# Reading a minibinder's interface with a YraN family protein

The starting design is a 67-residue minibinder that rests its helices and a connecting loop against a YraN family protein from Candidatus Paracaedibacteraceae bacterium 'Lake Konstanz'.

Target sequence: MQGESVALAFLNLHGYHILAKRYRTPYGEIDIIARYETMIVCVEVKTRSTLNASLHAIQVRQQERIMNAYLHFIQSFPDYANDAVRFDVIVCAPNSKPLHIKNAFEANHD

Starting binder: MRRPLTPFERFALAAYRRFRARNGPDADPADVPFSSADPDDPFFLPPFPAGNRLLRRLAVRVLRRLL

Backbone model:
Amino acid sequence: MQGESVALAFLNLHGYHILAKRYRTPYGEIDIIARYETMIVCVEVKTRSTLNASLHAIQVRQQERIMNAYLHFIQSFPDYANDAVRFDVIVCAPNSKPLHIKNAFEANHD
Amino acid sequence: MRRPLTPFERFALAAYRRFRARNGPDADPADVPFSSADPDDPFFLPPFPAGNRLLRRLAVRVLRRLL
Repeated sequence: MQGESVALAFLNLHGYHILAKRYRTPYGEIDIIARYETMIVCVEVKTRSTLNASLHAIQVRQQERIMNAYLHFIQSFPDYANDAVRFDVIVCAPNSKPLHIKNAFEANHD
Repeated sequence: MRRPLTPFERFALAAYRRFRARNGPDADPADVPFSSADPDDPFFLPPFPAGNRLLRRLAVRVLRRLL
């Protein structure tokens, strides 16, 4: 089972409604787009050998690509354009529960 | 050669152009308030739950590259 499949199951279990998987555009991509209550959540899935949080940072170039894909998504699906948005990371490692890092682009406090 | 702007590049330039129109031709991209809580703003985006620190950082980076 791929890490993405694990992340999808994890999100469904925790009350997220999946809107898109592997959303690809000419300018960027998002692994999972989901809705939580009234919020759009764009998720990057990382597969790692361990859950070391210091290894889960997303490079600025990748953050730009995710932002471009999100903007493309709300242009294509304007009913979601007024919902708040959050950018998360889910880290999958063997024999561990997924680590869900909310606001991953903004929440690096270490 | 010119290439099509990305959606984010278009957003950032539009916000900068509005800021420059109000603040003059020497307006600094770093001073642009990329927070948009005004639903009447034609470039309105919903607020991020943690504020717009990501949006601002990415937009300034893009503007420095384009300008």

Binder helix 1 sits against target M67, N68 and L71. The long loop reaches target V85 and F87, while helix 2 meets target Q63, E64, F105 and E106.

All structures and binding effects here are model predictions, and experiments could show something different. Each mutant is made from the best design so far and compared with it. Mutations are always in the binder.

## The helices and their flanking residues

Q: What does P7S+R65N do?

A: Predicted affinity falls sharply, and the mutant has no reliable pose. In helix 1, P7 packs against target Y27, N68 and L71; in helix 2, R65 forms a salt bridge with target E64. Serine offers less nonpolar surface and asparagine no charge, so either could be responsible.

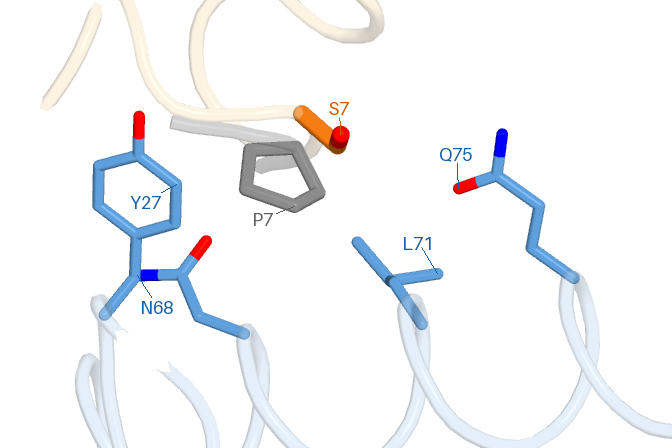
P7S, overlaid on the earlier pose near target Y27, N68 and L71, with the old side chain gray, the new one orange and target residues blue. Only one of the repeated predictions is pictured each time, with dashes for its possible hydrogen bonds; the discussion ignores those that don't recur across predictions.

Q: How does R57D+R65I fare?

A: It brings a large fall in predicted affinity, with no dependable placement. Helix 2 gives up arginines that hydrogen-bond to target Q63 and pair with target E64. Shedding positive charge probably suits this acidic stretch poorly.

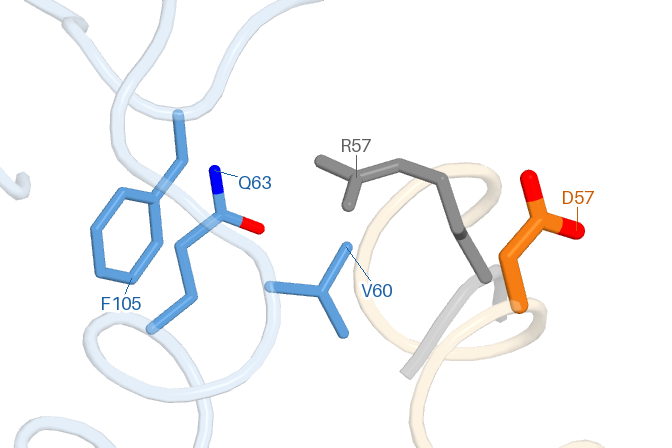
R57D beside target V60, Q63 and F105.

Q: What about N52S+L54F?

A: Predicted affinity rises, and both mutations are kept. Loop residue S52 hydrogen-bonds to target E106, where asparagine had no steady partner. On helix 2, F54 retains leucine's contacts with target Q63, F87 and F105, adds M67 and E106, and makes a backbone hydrogen bond to E106. The ring may fill this largely hydrophobic pocket better, though serine could share the credit.

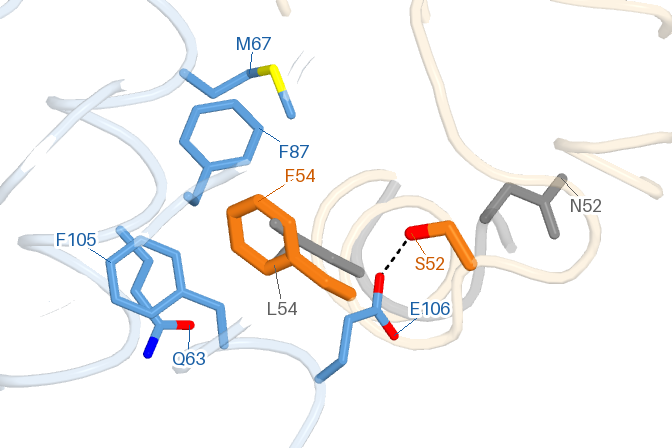
N52S+L54F among target M67, F87, F105 and E106.

Q: What follows from L5W+P7L?

A: Predicted affinity falls steeply, and the binder's position becomes uncertain. L5 only grazes target Y27, while P7 nestles against Y27 and L71. Larger side chains may crowd the site, or helix 1 may need proline's rigidity at its start.

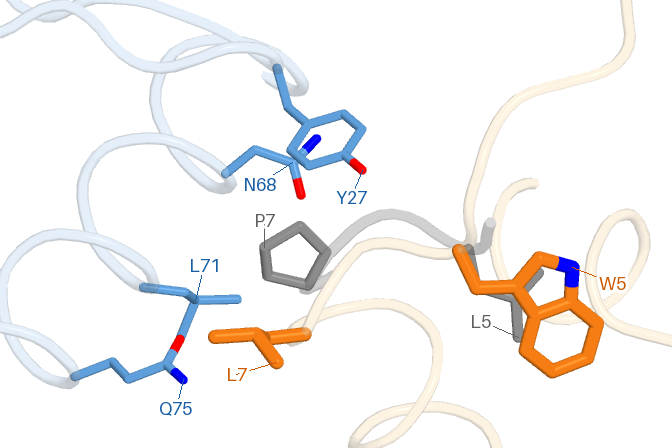
L5W+P7L, overlaid on the earlier pose near target Y27, N68 and L71.

## The loops and helix 2

Q: How does the interface respond to P47Q+R57Y?

A: Predicted affinity rises sharply, making this the best design so far. Q47 keeps the loop's backbone pairing with target V85 and adds a hydrogen bond to the target's A81 backbone. Y57 trades arginine's bond to the target's F105 backbone for one to H56, and lies against target V60 and H109. Binder R53 also gains a salt bridge with target D110. Both mutations plausibly help by widening the interface.

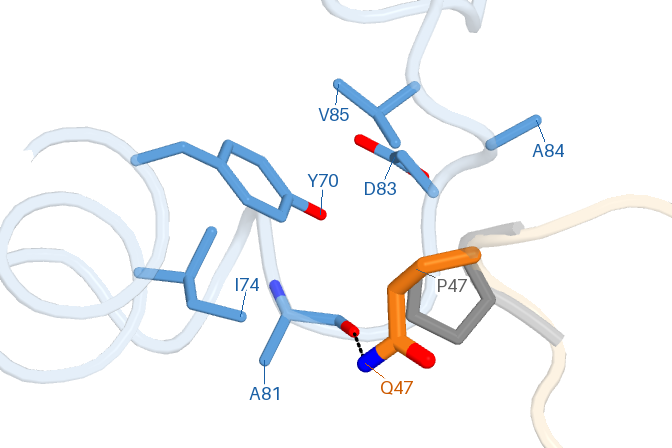
P47Q near target Y70, A81 and V85.

Q: What happens with L5R+L45F+R56K?

A: There is a rise in predicted affinity, and all three carry forward. R5 makes a backbone hydrogen bond to target Y27, which leucine only brushed. Positions 45 and 56 have no steady target contact before or after, so the contacts explain little.

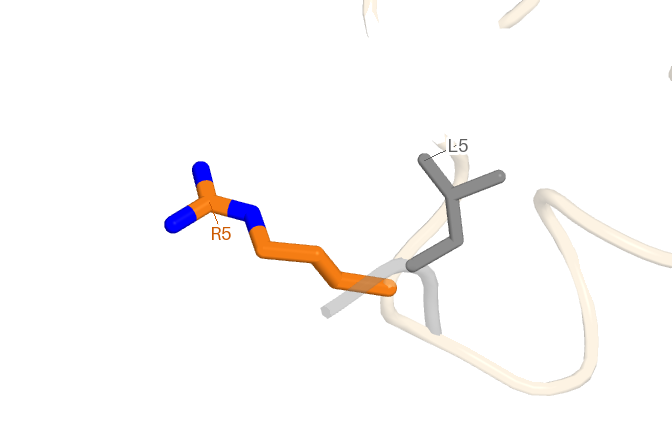
L5R, with no target residue near enough to be drawn.

Q: Where does F54Y+R65K lead?

A: Predicted affinity falls. Y54 touches the same pocket residues as phenylalanine but loses the backbone hydrogen bond to target E106. K65 hardly reaches target E64, so that salt bridge goes too. A hydroxyl in a greasy pocket or lysine's shorter reach could each be costly.

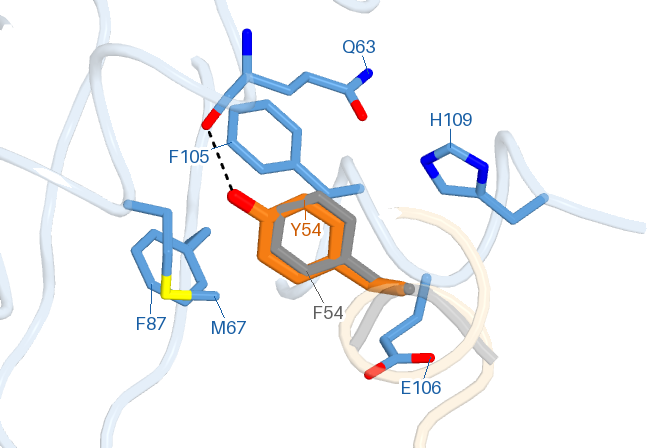
F54Y among target Q63, M67, F87 and F105.

## Aromatic positions and the long loop

Q: What is the effect of F8V+P46N?

A: Predicted affinity falls a long way, and no trustworthy pose emerges. F8 lies against target M67 and L71, and valine probably cannot span that surface. P46 only skims target N82 and A84, but may help shape the loop.

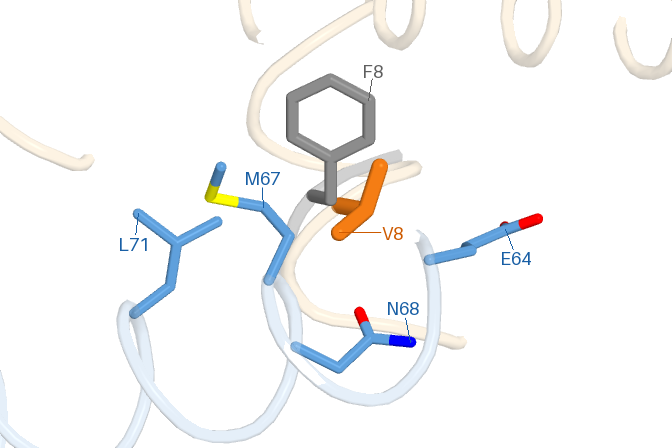
F8V near target M67, N68 and L71.

Q: How does S52R+F54H compare?

A: The fall in predicted affinity is large. R52 swaps serine's hydrogen bond to target E106 for one to the V85 backbone. H54 hydrogen-bonds to E106 but no longer touches target Q63, M67, F87 or H109. The new polar bonds apparently cannot replace that packing.

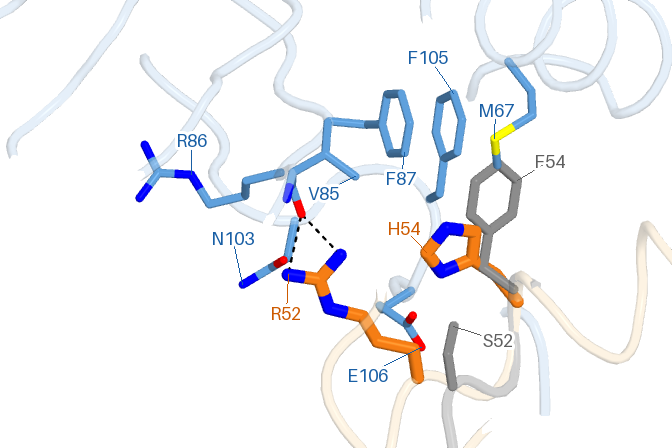
S52R+F54H near target V85, F87, F105 and E106.

Q: And R5K+Q47Y?

A: Predicted affinity falls. K5 preserves the backbone bond to target Y27. Y47 keeps the pairing with target V85 and adds packing against I74 and A81, but loses glutamine's hydrogen bond to the A81 backbone. That bond may be worth more than extra bulk.

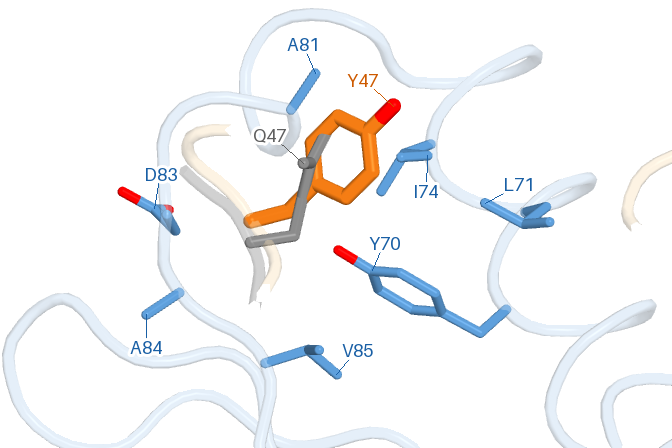
Q47Y beside target Y70, I74, A81 and V85.

Q: What comes of F11L+F54K?

A: Predicted affinity falls heavily, leaving the pose unresolved. F11, in helix 1, has only a glancing contact with target L71, whereas F54 fills the pocket by target M67, F87 and F105. Placing a charge there is the likelier problem.

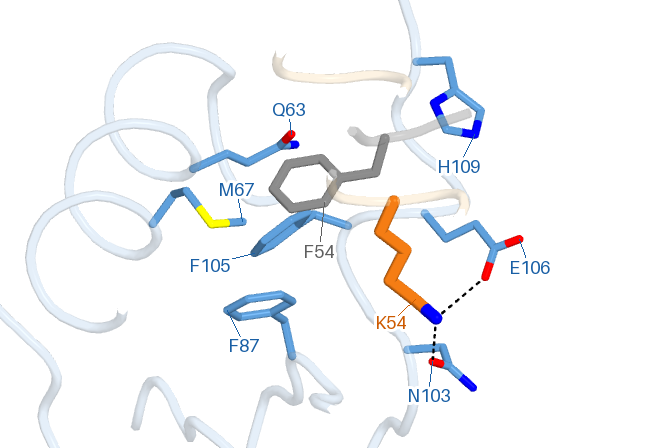
F54K near target M67, F87 and F105.

Q: What does Q47F+V62R change?

A: It causes a steep fall in predicted affinity, without a settled pose. Phenylalanine's side chain cannot make Q47's hydrogen bond to target A81. V62, on helix 2, scarcely meets target E64, and arginine's potential to pair with it brings no rescue.

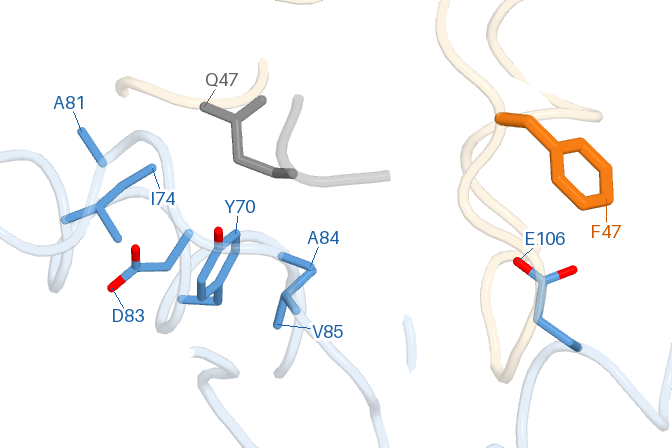
Q47F, overlaid on the earlier pose near target Y70, A81 and V85.

## Helix 2 and its neighbors

Q: How does R5L+F54R turn out?

A: Predicted affinity falls. L5 loses the backbone bond to target Y27. R54 forms a salt bridge with target D110 and hydrogen bonds to the F105 and N108 backbones, but leaves M67 and F87. Binder R53 and Y57 also lose touch with target H109. Again, polar gains seem not to cover the losses.

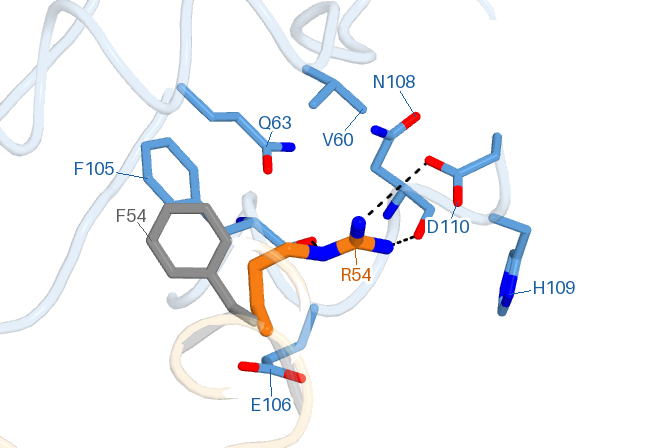
F54R among target F105, N108, H109 and D110.

Q: What about R61S+R65Q?

A: Predicted affinity falls sharply. Both arginines form salt bridges with target E64, and R61 also rests on target V60. Neither neutral replacement keeps a steady contact, suggesting that this charge pairing holds down the end of helix 2.

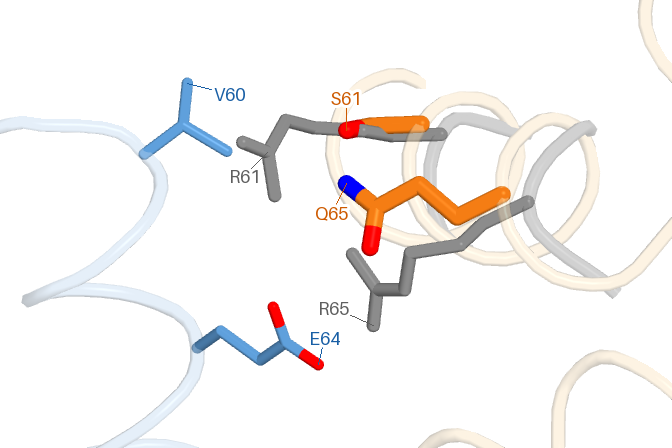
R61S+R65Q opposite target V60 and E64.

Q: What results from F48L+L55E?

A: A large fall in predicted affinity follows, with no convincing pose. Loop residue F48 covers target M67 and V85, and L55 on helix 2 lightly touches M67. A smaller side chain and a new negative charge may both disturb this nonpolar patch.

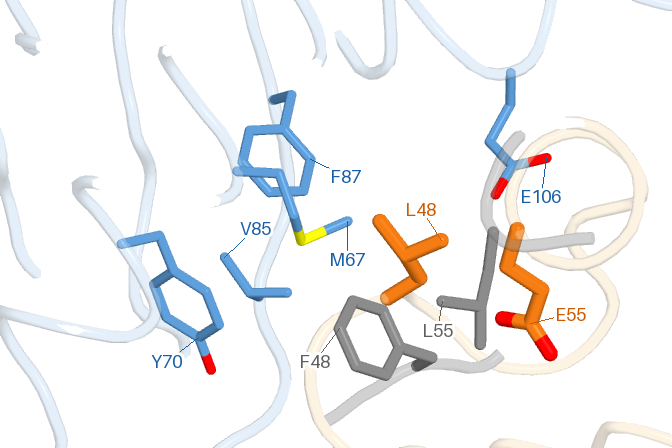
F48L+L55E, overlaid on the earlier pose near target M67, V85 and F87.

Q: How does R53F+F54Y do?

A: Predicted affinity falls substantially. Both positions keep their backbone bonds to target E106, but F53 loses arginine's contacts with target H109 and D110. Y54 gains a hydrogen bond to the target's Q63 backbone while losing packing against E106 and H109. Helix 2 probably grips this end of the target less well.

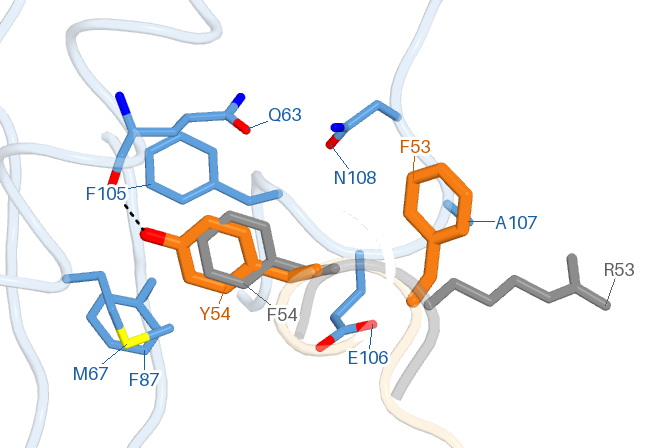
R53F+F54Y near target Q63, F87, F105 and E106.

## The whole interface

The best design overall carries L5R+L45F+P47Q+N52S+L54F+R56K+R57Y. Its predicted affinity is far above the start's, and its interface is modelled with confidence.

Final binder: MRRPRTPFERFALAAYRRFRARNGPDADPADVPFSSADPDDPFFFPQFPAGSRFLKYLAVRVLRRLL

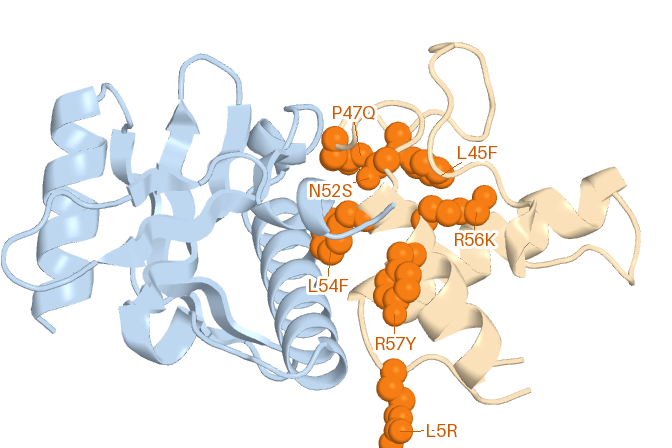
The final complex, with the target pale blue, the binder pale orange and side chains that differ from the start as orange spheres.

Because mutations always came in groups, preferences at single positions are inferences. The predictions favor nonpolar rings on the target's hydrophobic surface: binder F54 by target M67, F87 and F105, F48 by M67 and V85, and P7 and F8 by L71.

Around these, they favor well-placed hydrogen bonds, from binder Q47 to the target's A81 backbone, S52 to E106 and Y57 to H56. They also favor arginine at 61 and 65 facing target E64, at 53 beside H109 and D110, and more tentatively at 5.

They disfavor polar or charged replacements for F54, aromatics at 47, smaller side chains at 8 and 48, replacing P7, and removing positive charge opposite target E64.